Side-chain swaps in an antibody Fv against a YopX domain protein

An aspartate, the last of three in a row, marks an acidic loop on the target, a YopX protein domain-containing protein. The starting antibody Fv meets it with both its heavy and light chains. Nothing here rests on binding measurements: every structure and outcome is a prediction.

Target sequence, possibly one domain of the protein: MYGWIITRDVLFEKGDHSEAETEKIGTMGGHNTTFSKEEILKGVAFQMYDDDMNLYYEGKIVGDYDGFEPLDDFGMPNAGCTSIWYNGKQL

Starting design: VH: QVQLVESGGGLVKPGGSLRLSCAASGFTFSVTKMNWVRQAPGKGLEWVGRIKSKALRYTTDHAAPVKGRFAISRDDSENTLYLQMNSLKTEDTAVYYCTTGPVLILDGERVLVEVWGQGTMVTVSS VL: DIQMTQSPSSLSASVGDRVTITCRAGQSVGILLNWYQQKPGKAPKLLIYAASKLQSGVPSRFSGSGSGTDFTLTISSLQREDFATYYCQQKKGLYSFGGGTKVEIK

Co-folded model of the target and the binder:
């Protein structure tokens, strides 16, 4: 059981989006999670990058996770992120 | 099975045009940044350009020698990458490869593999 | 474009030798540096990405080091199958390759 939330959308900030696309801040994911948004926002910070070290997203995660869940659940399928970072270290 | 296959190479006169295709299979193409790389006979590798995913609005970048003459596009519904080459010069003679980056999504999982095709030969000669 | 200076342009070595190949970037590329191996008539093969990360299936005798402007590929004990040309590639901006290093086995 884990939950994550997107807290920053760098692609949207830079204007790298279509007119139909919406900002991803507040997007939530997880597995069998009962965590509230407020609880997830107190979680561990992560950052997701592409293979050229461009920052795409920031977020928070709580629960029973190994660390790749935001990348696998959202970053890669949504925007092609290839890495996730915690505390300045790539996982 | 992850695979890239280039096609469309051939002989063309200077000033002519040619369109290369790269058929992709076995991975989630639509989220993958794609590249073209070329190698003139007996010479080193030269990056030609890249195209980003739909999430990045399919933006492209090109190396200076081909900027304005070459255009990269993709069709995610056909899993195909393209290189349109216009105003061809003899120095464009090379084997052209399509490539991915070092991490792919395969069957919903991340895999540490960079894929290159076998290449297609473009000869620009009078 | 970030210029990549690769040296030496060629070298000869014996099986079992330690081989060192260097690349220097004209400006800092951080860790955004790949190493490729190419054998005659074949497409290049990625050995190392992000300066030091070994690609899947690459033997552990290959290693990469460096950051910023100075990078090194090391083959700890050269094997007959390591006869090839090696290229570095920076990935910070518009990508560019080094000129290549041809490794010949004595």

Residues are numbered sequentially along each chain. The aspartate is target D52, contacted by heavy K33 and R50 and light L32 and Y95. Each trial makes one swap in the running best, initially the starting design.

Trial 1 swaps R to W at heavy position 110 in CDR-H3, where the arginine rests on the helical target residues F68 and L71 and forms a salt bridge with D72. Computed binding goes down sharply, and the swap is dropped. The variant cannot be placed reliably, so its contacts are unknown, but a neutral indole cannot replace the charge pairing.

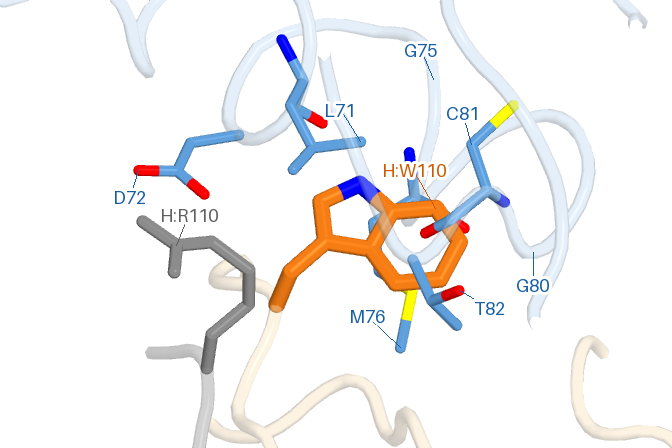
R to W at heavy 110, overlaid on the earlier pose near target L71, D72 and M76, with the old side chain gray, the new one orange and target residues blue. Each close-up shows one of several predicted models, with close polar atoms joined by dashes; the text follows the consensus of the predictions, so the two can differ.

Trial 2 changes K to S at light position 53, a CDR-L2 lysine that hydrogen bonds to target Q90. The variant scores level with the running best, and the lysine stays. Serine makes no lasting contact, which suggests that this bond contributes little.

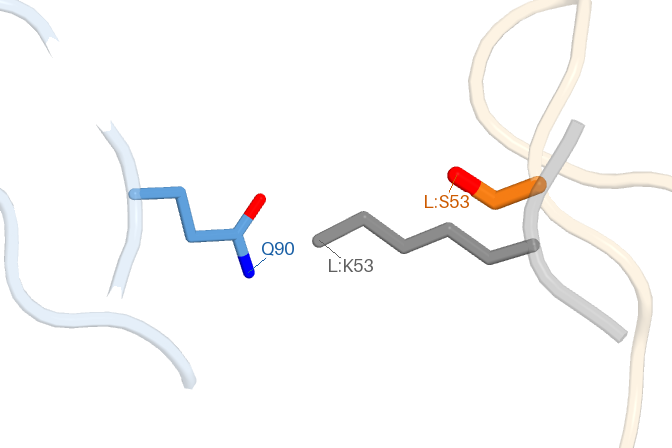
K to S at light 53, beside target Q90.

In trial 3 the swap is L to P at heavy position 106, where the CDR-H3 leucine has no consistent target contact. The modelled interface improves, making this the running best. Proline lies against target M76. Heavy V31, R57 and L104 gain contacts with target A79, G15 and L71, respectively, while heavy A55, L56 and V103 lose theirs with A79, Y56 and T82. Proline's ring may constrain the loop in a shape that suits this nonpolar surface.

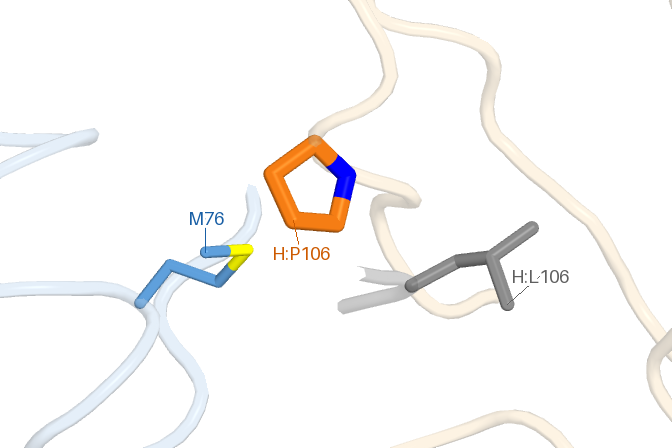
L to P at heavy 106 near target M76, with the old binder overlaid on the new pose.

Trial 4 swaps R to S at heavy position 57 in CDR-H2, whose arginine now leans on target G15. Computed binding is essentially unchanged, and arginine is retained. Serine hydrogen bonds to the backbone of target D16, so this loop apparently accepts either polar side chain.

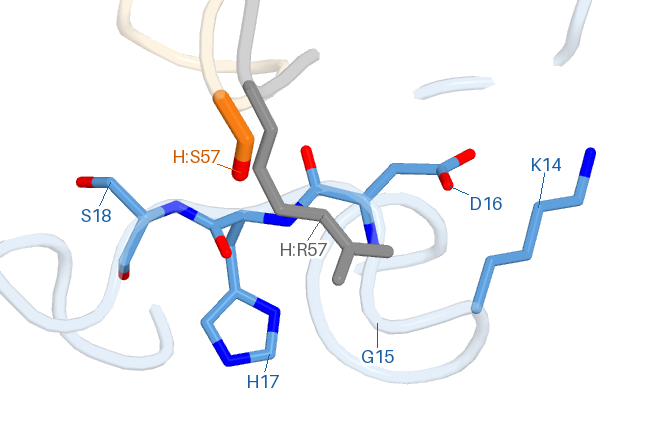
R to S at heavy 57, alongside target K14 through S18.

Trial 5 makes the swap L to N at heavy position 56, a CDR-H2 leucine touching target L11. The variant is more likely to bind, by the model, and becomes the running best. Asparagine hydrogen bonds to target Y56. Heavy A55 regains target A79 and heavy R57 bonds to the target L11 backbone, although heavy P106 leaves M76. A short amide seems well matched to the tyrosine's hydroxyl.

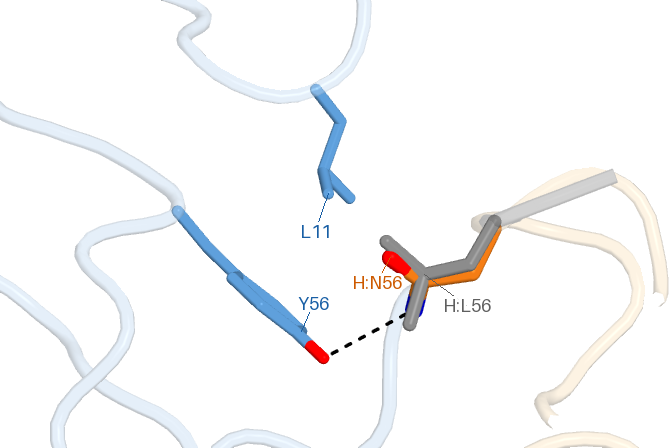
L to N at heavy 56, with target L11 and Y56.

Trial 6 swaps N to K at heavy position 56, replacing the partner of target Y56. The calculation strongly disfavors it, so asparagine remains. Lysine touches target L11, D16 and Y56 and forms a salt bridge with D16, but the hydrogen bond is gone. Heavy R57 trades the target L11 backbone for H17, and light K91 stops packing against target D52. The longer side chain may unsettle the pose by more than its salt bridge repays.

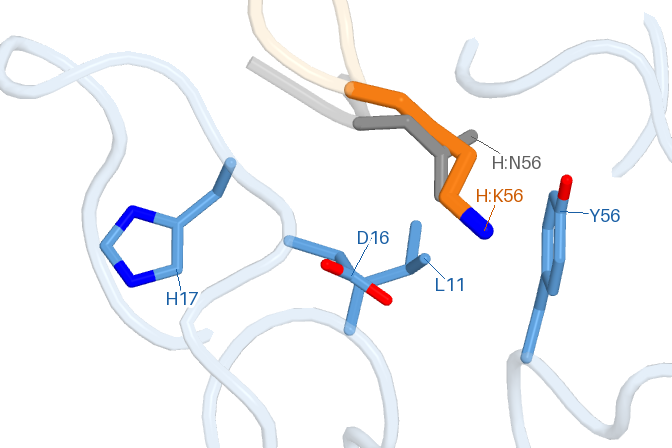
N to K at heavy 56, among target L11, D16, H17 and Y56.

Trial 7 changes Y to Q at light position 95 in CDR-L3, where tyrosine both lies against target D52 and hydrogen bonds to it. The result scores below the running best and is set aside. Glutamine holds no stable contact, probably because its flexible side chain lacks the ring's reach and flat surface.

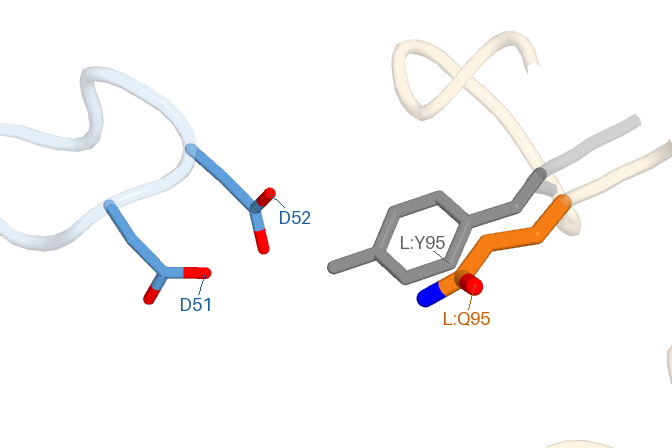
Y to Q at light 95, near target D51 and D52.

Trial 8 swaps P to L at heavy position 102, a CDR-H3 proline that only grazes target D51 and T82. Computed binding goes up, and the swap is carried forward. Leucine packs against D51 and hydrogen bonds to it through the backbone, while heavy L104 loses contact with target T82. Proline has no backbone NH, so supplying that donor beside an aspartate plausibly explains the gain.

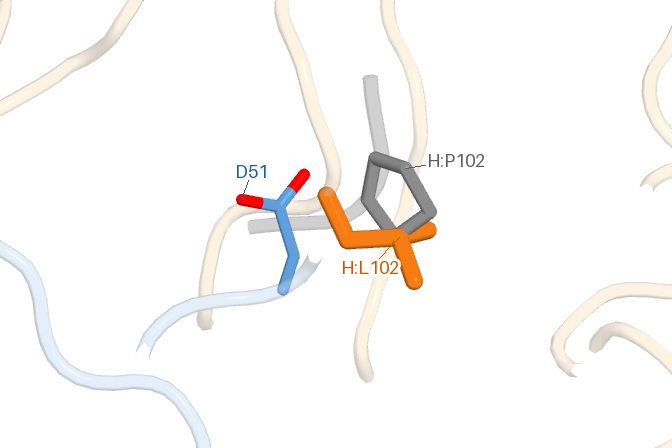
P to L at heavy 102, next to target D51.

Trial 9 repeats R to W at heavy position 110 on the updated running best, where arginine contacts target F68 and pairs with D72. The modelled interface again deteriorates severely, and arginine stays. Tryptophan sits against D72 without balancing its charge and loses F68. Arginine likely fits because it offers both a nonpolar stem and a positive tip.

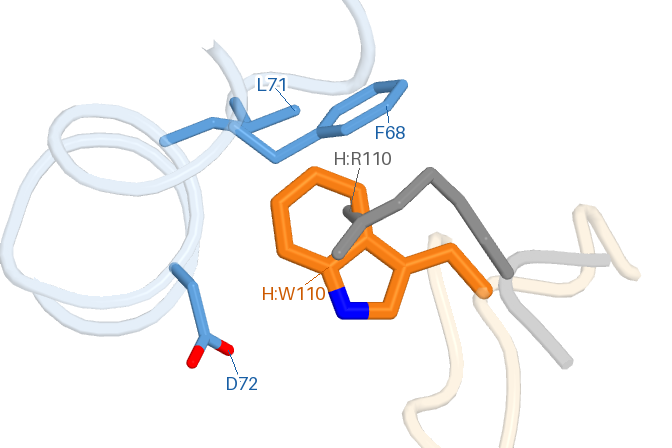
R to W at heavy 110, with target F68, L71 and D72.

In trial 10 the swap is K to E at heavy position 33, the CDR-H1 lysine that forms salt bridges with target D50, D51 and D52. This variant is less likely to bind, by the model, and is discarded. Glutamate puts a negative charge near D52, presumably turning attraction into repulsion.

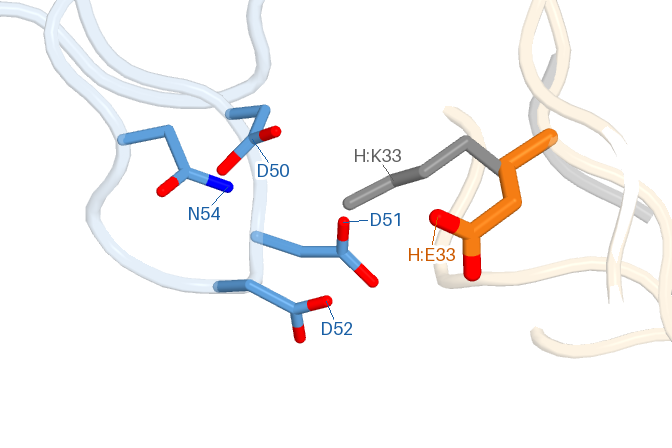
K to E at heavy 33, facing target D50, D51, D52 and N54.

Trial 11 swaps K to E at light position 91 in CDR-L3, where lysine lies along target D52 and forms a salt bridge with it. The variant scores far below the running best, which stands. No dependable pose emerges, though repulsion from the acidic loop is a reasonable inference.

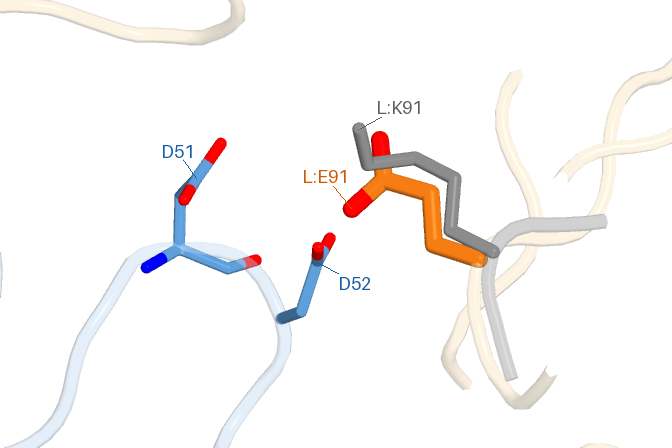
K to E at light 91, overlaid on the earlier pose near target D51 and D52.

Trial 12 changes V to L at heavy position 31, a CDR-H1 valine resting on target A79 and G80. The swap is disfavored by the calculation and is not kept. Leucine retains A79 but exchanges G80 for P77, suggesting that the shorter valine fits more closely against the glycine.

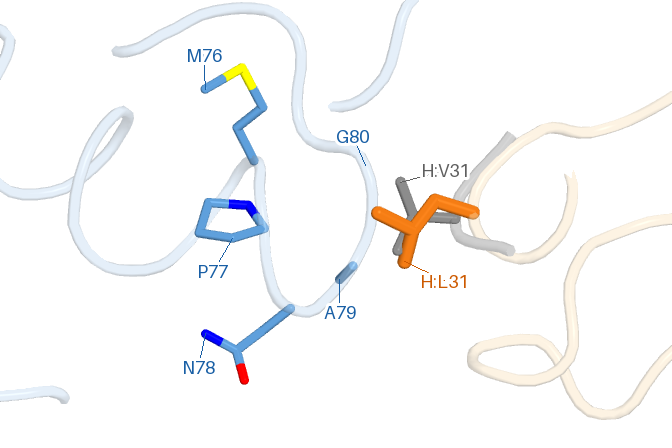
V to L at heavy 31, beside target M76 through G80.

Trial 13 swaps L to Y at heavy position 102, where leucine touches target D51 and bonds to it through the backbone. Computed binding goes down steeply, so leucine is retained. Tyrosine preserves both interactions, and the contacts therefore do not explain the loss. The ring may be too bulky here.

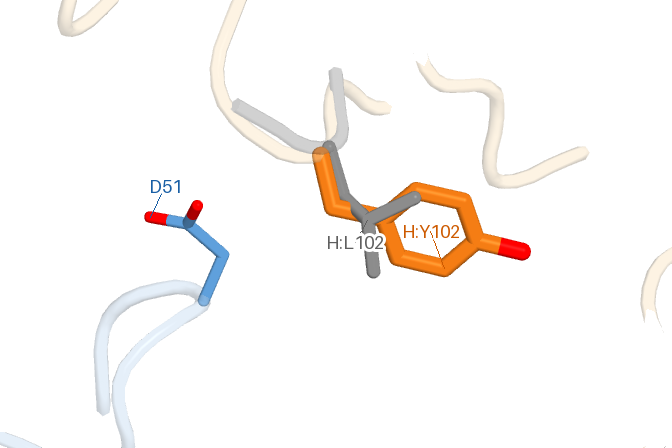
L to Y at heavy 102, next to target D51.

Trial 14 makes the swap A to F at heavy position 55, a CDR-H2 alanine against target A79. The modelled interface deteriorates greatly, and alanine stays. Phenylalanine reaches target E21 and N78 as well as A79. Heavy R57 gains contact with target D16 but loses a salt bridge to E21, and light K91 no longer packs against target D52. The ring probably crowds a polar spot and displaces its neighbor.

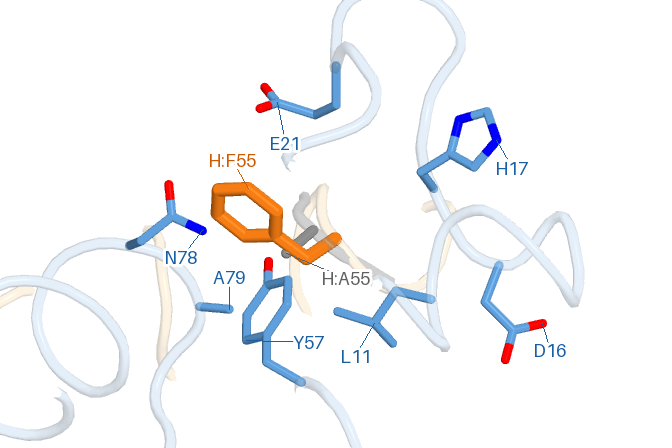
A to F at heavy 55, with target residues including E21, N78 and A79.

Trial 15 changes Y to F at light position 95, removing the hydroxyl from the ring that touches and bonds to target D52. The variant scores below the running best, so tyrosine remains. Phenylalanine still covers D52, and heavy L104 picks up target T82, but the hydrogen bond disappears. Together with the glutamine result, this suggests the position needs a hydroxyl held in place by a ring.

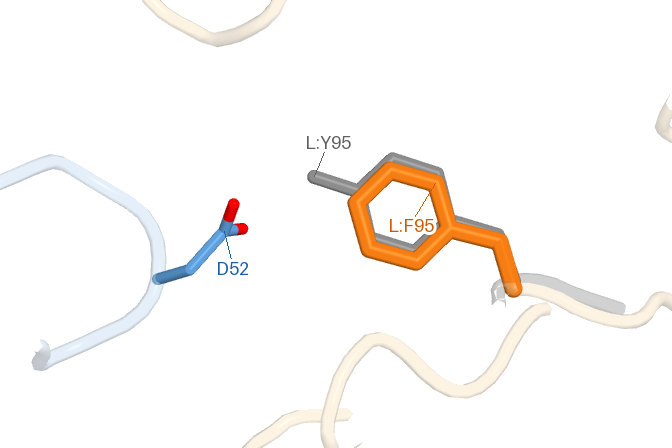
Y to F at light 95, beside target D52.

Trial 16 swaps V to F at heavy position 103, a CDR-H3 valine with no persistent target contact at this stage. The calculation favors the swap, and it is kept. Phenylalanine only brushes target T82, while heavy L104 now packs against that residue. The benefit may come indirectly through loop shape, but the contacts leave it largely unexplained.

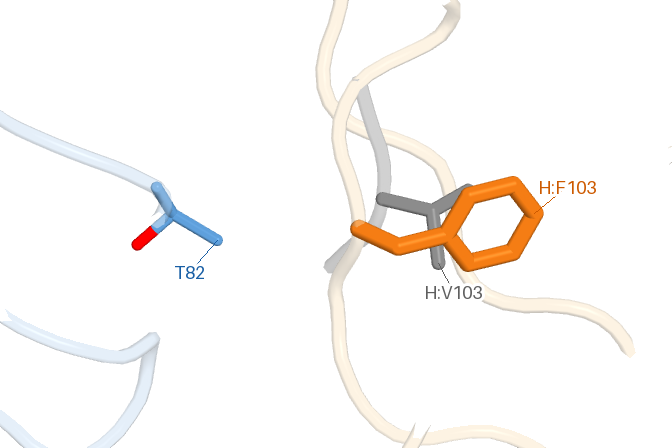
V to F at heavy 103, near target T82.

The overall best carries L to N at position 56, P to L at 102, V to F at 103 and L to P at 106, all in the heavy chain. It scores far above the starting design, and its interface is predicted with confidence.

Final design: VH: QVQLVESGGGLVKPGGSLRLSCAASGFTFSVTKMNWVRQAPGKGLEWVGRIKSKANRYTTDHAAPVKGRFAISRDDSENTLYLQMNSLKTEDTAVYYCTTGLFLIPDGERVLVEVWGQGTMVTVSS VL: DIQMTQSPSSLSASVGDRVTITCRAGQSVGILLNWYQQKPGKAPKLLIYAASKLQSGVPSRFSGSGSGTDFTLTISSLQREDFATYYCQQKKGLYSFGGGTKVEIK

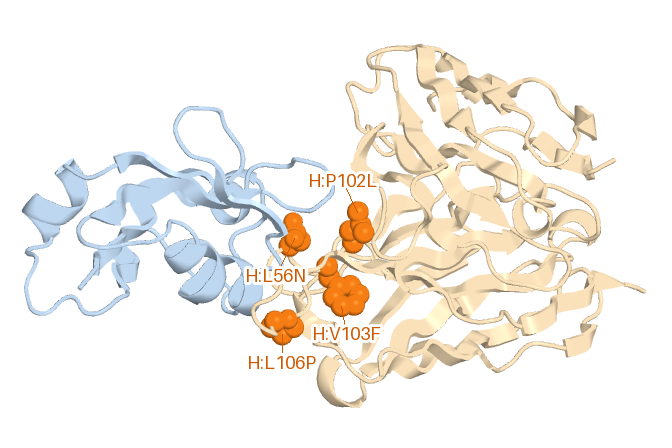
The whole final complex, with the target pale blue, the binder pale orange and side chains that differ from the start as orange spheres.

The predictions favor a binder that meets the target's D50 to D52 loop with positive charges and hydrogen bond donors: lysines at heavy 33 and light 91, tyrosine at light 95, and leucine with its backbone NH at heavy 102. They also favor arginine at heavy 110 for target F68 and D72, and a short amide at heavy 56 for target Y56. In CDR-H3, proline at heavy 106 and phenylalanine at 103 are preferred, alongside heavy L104 on the patch formed by target L71, M76 and T82. Small side chains at heavy 31 and 55 suit target G80 and A79, while heavy 57 and light 53 tolerate serine. The predictions argue against negative charge facing the acidic loop, loss of the light 95 hydroxyl, lysine at heavy 56, a longer side chain at heavy 31, and aromatic rings at heavy 55, 102 or 110.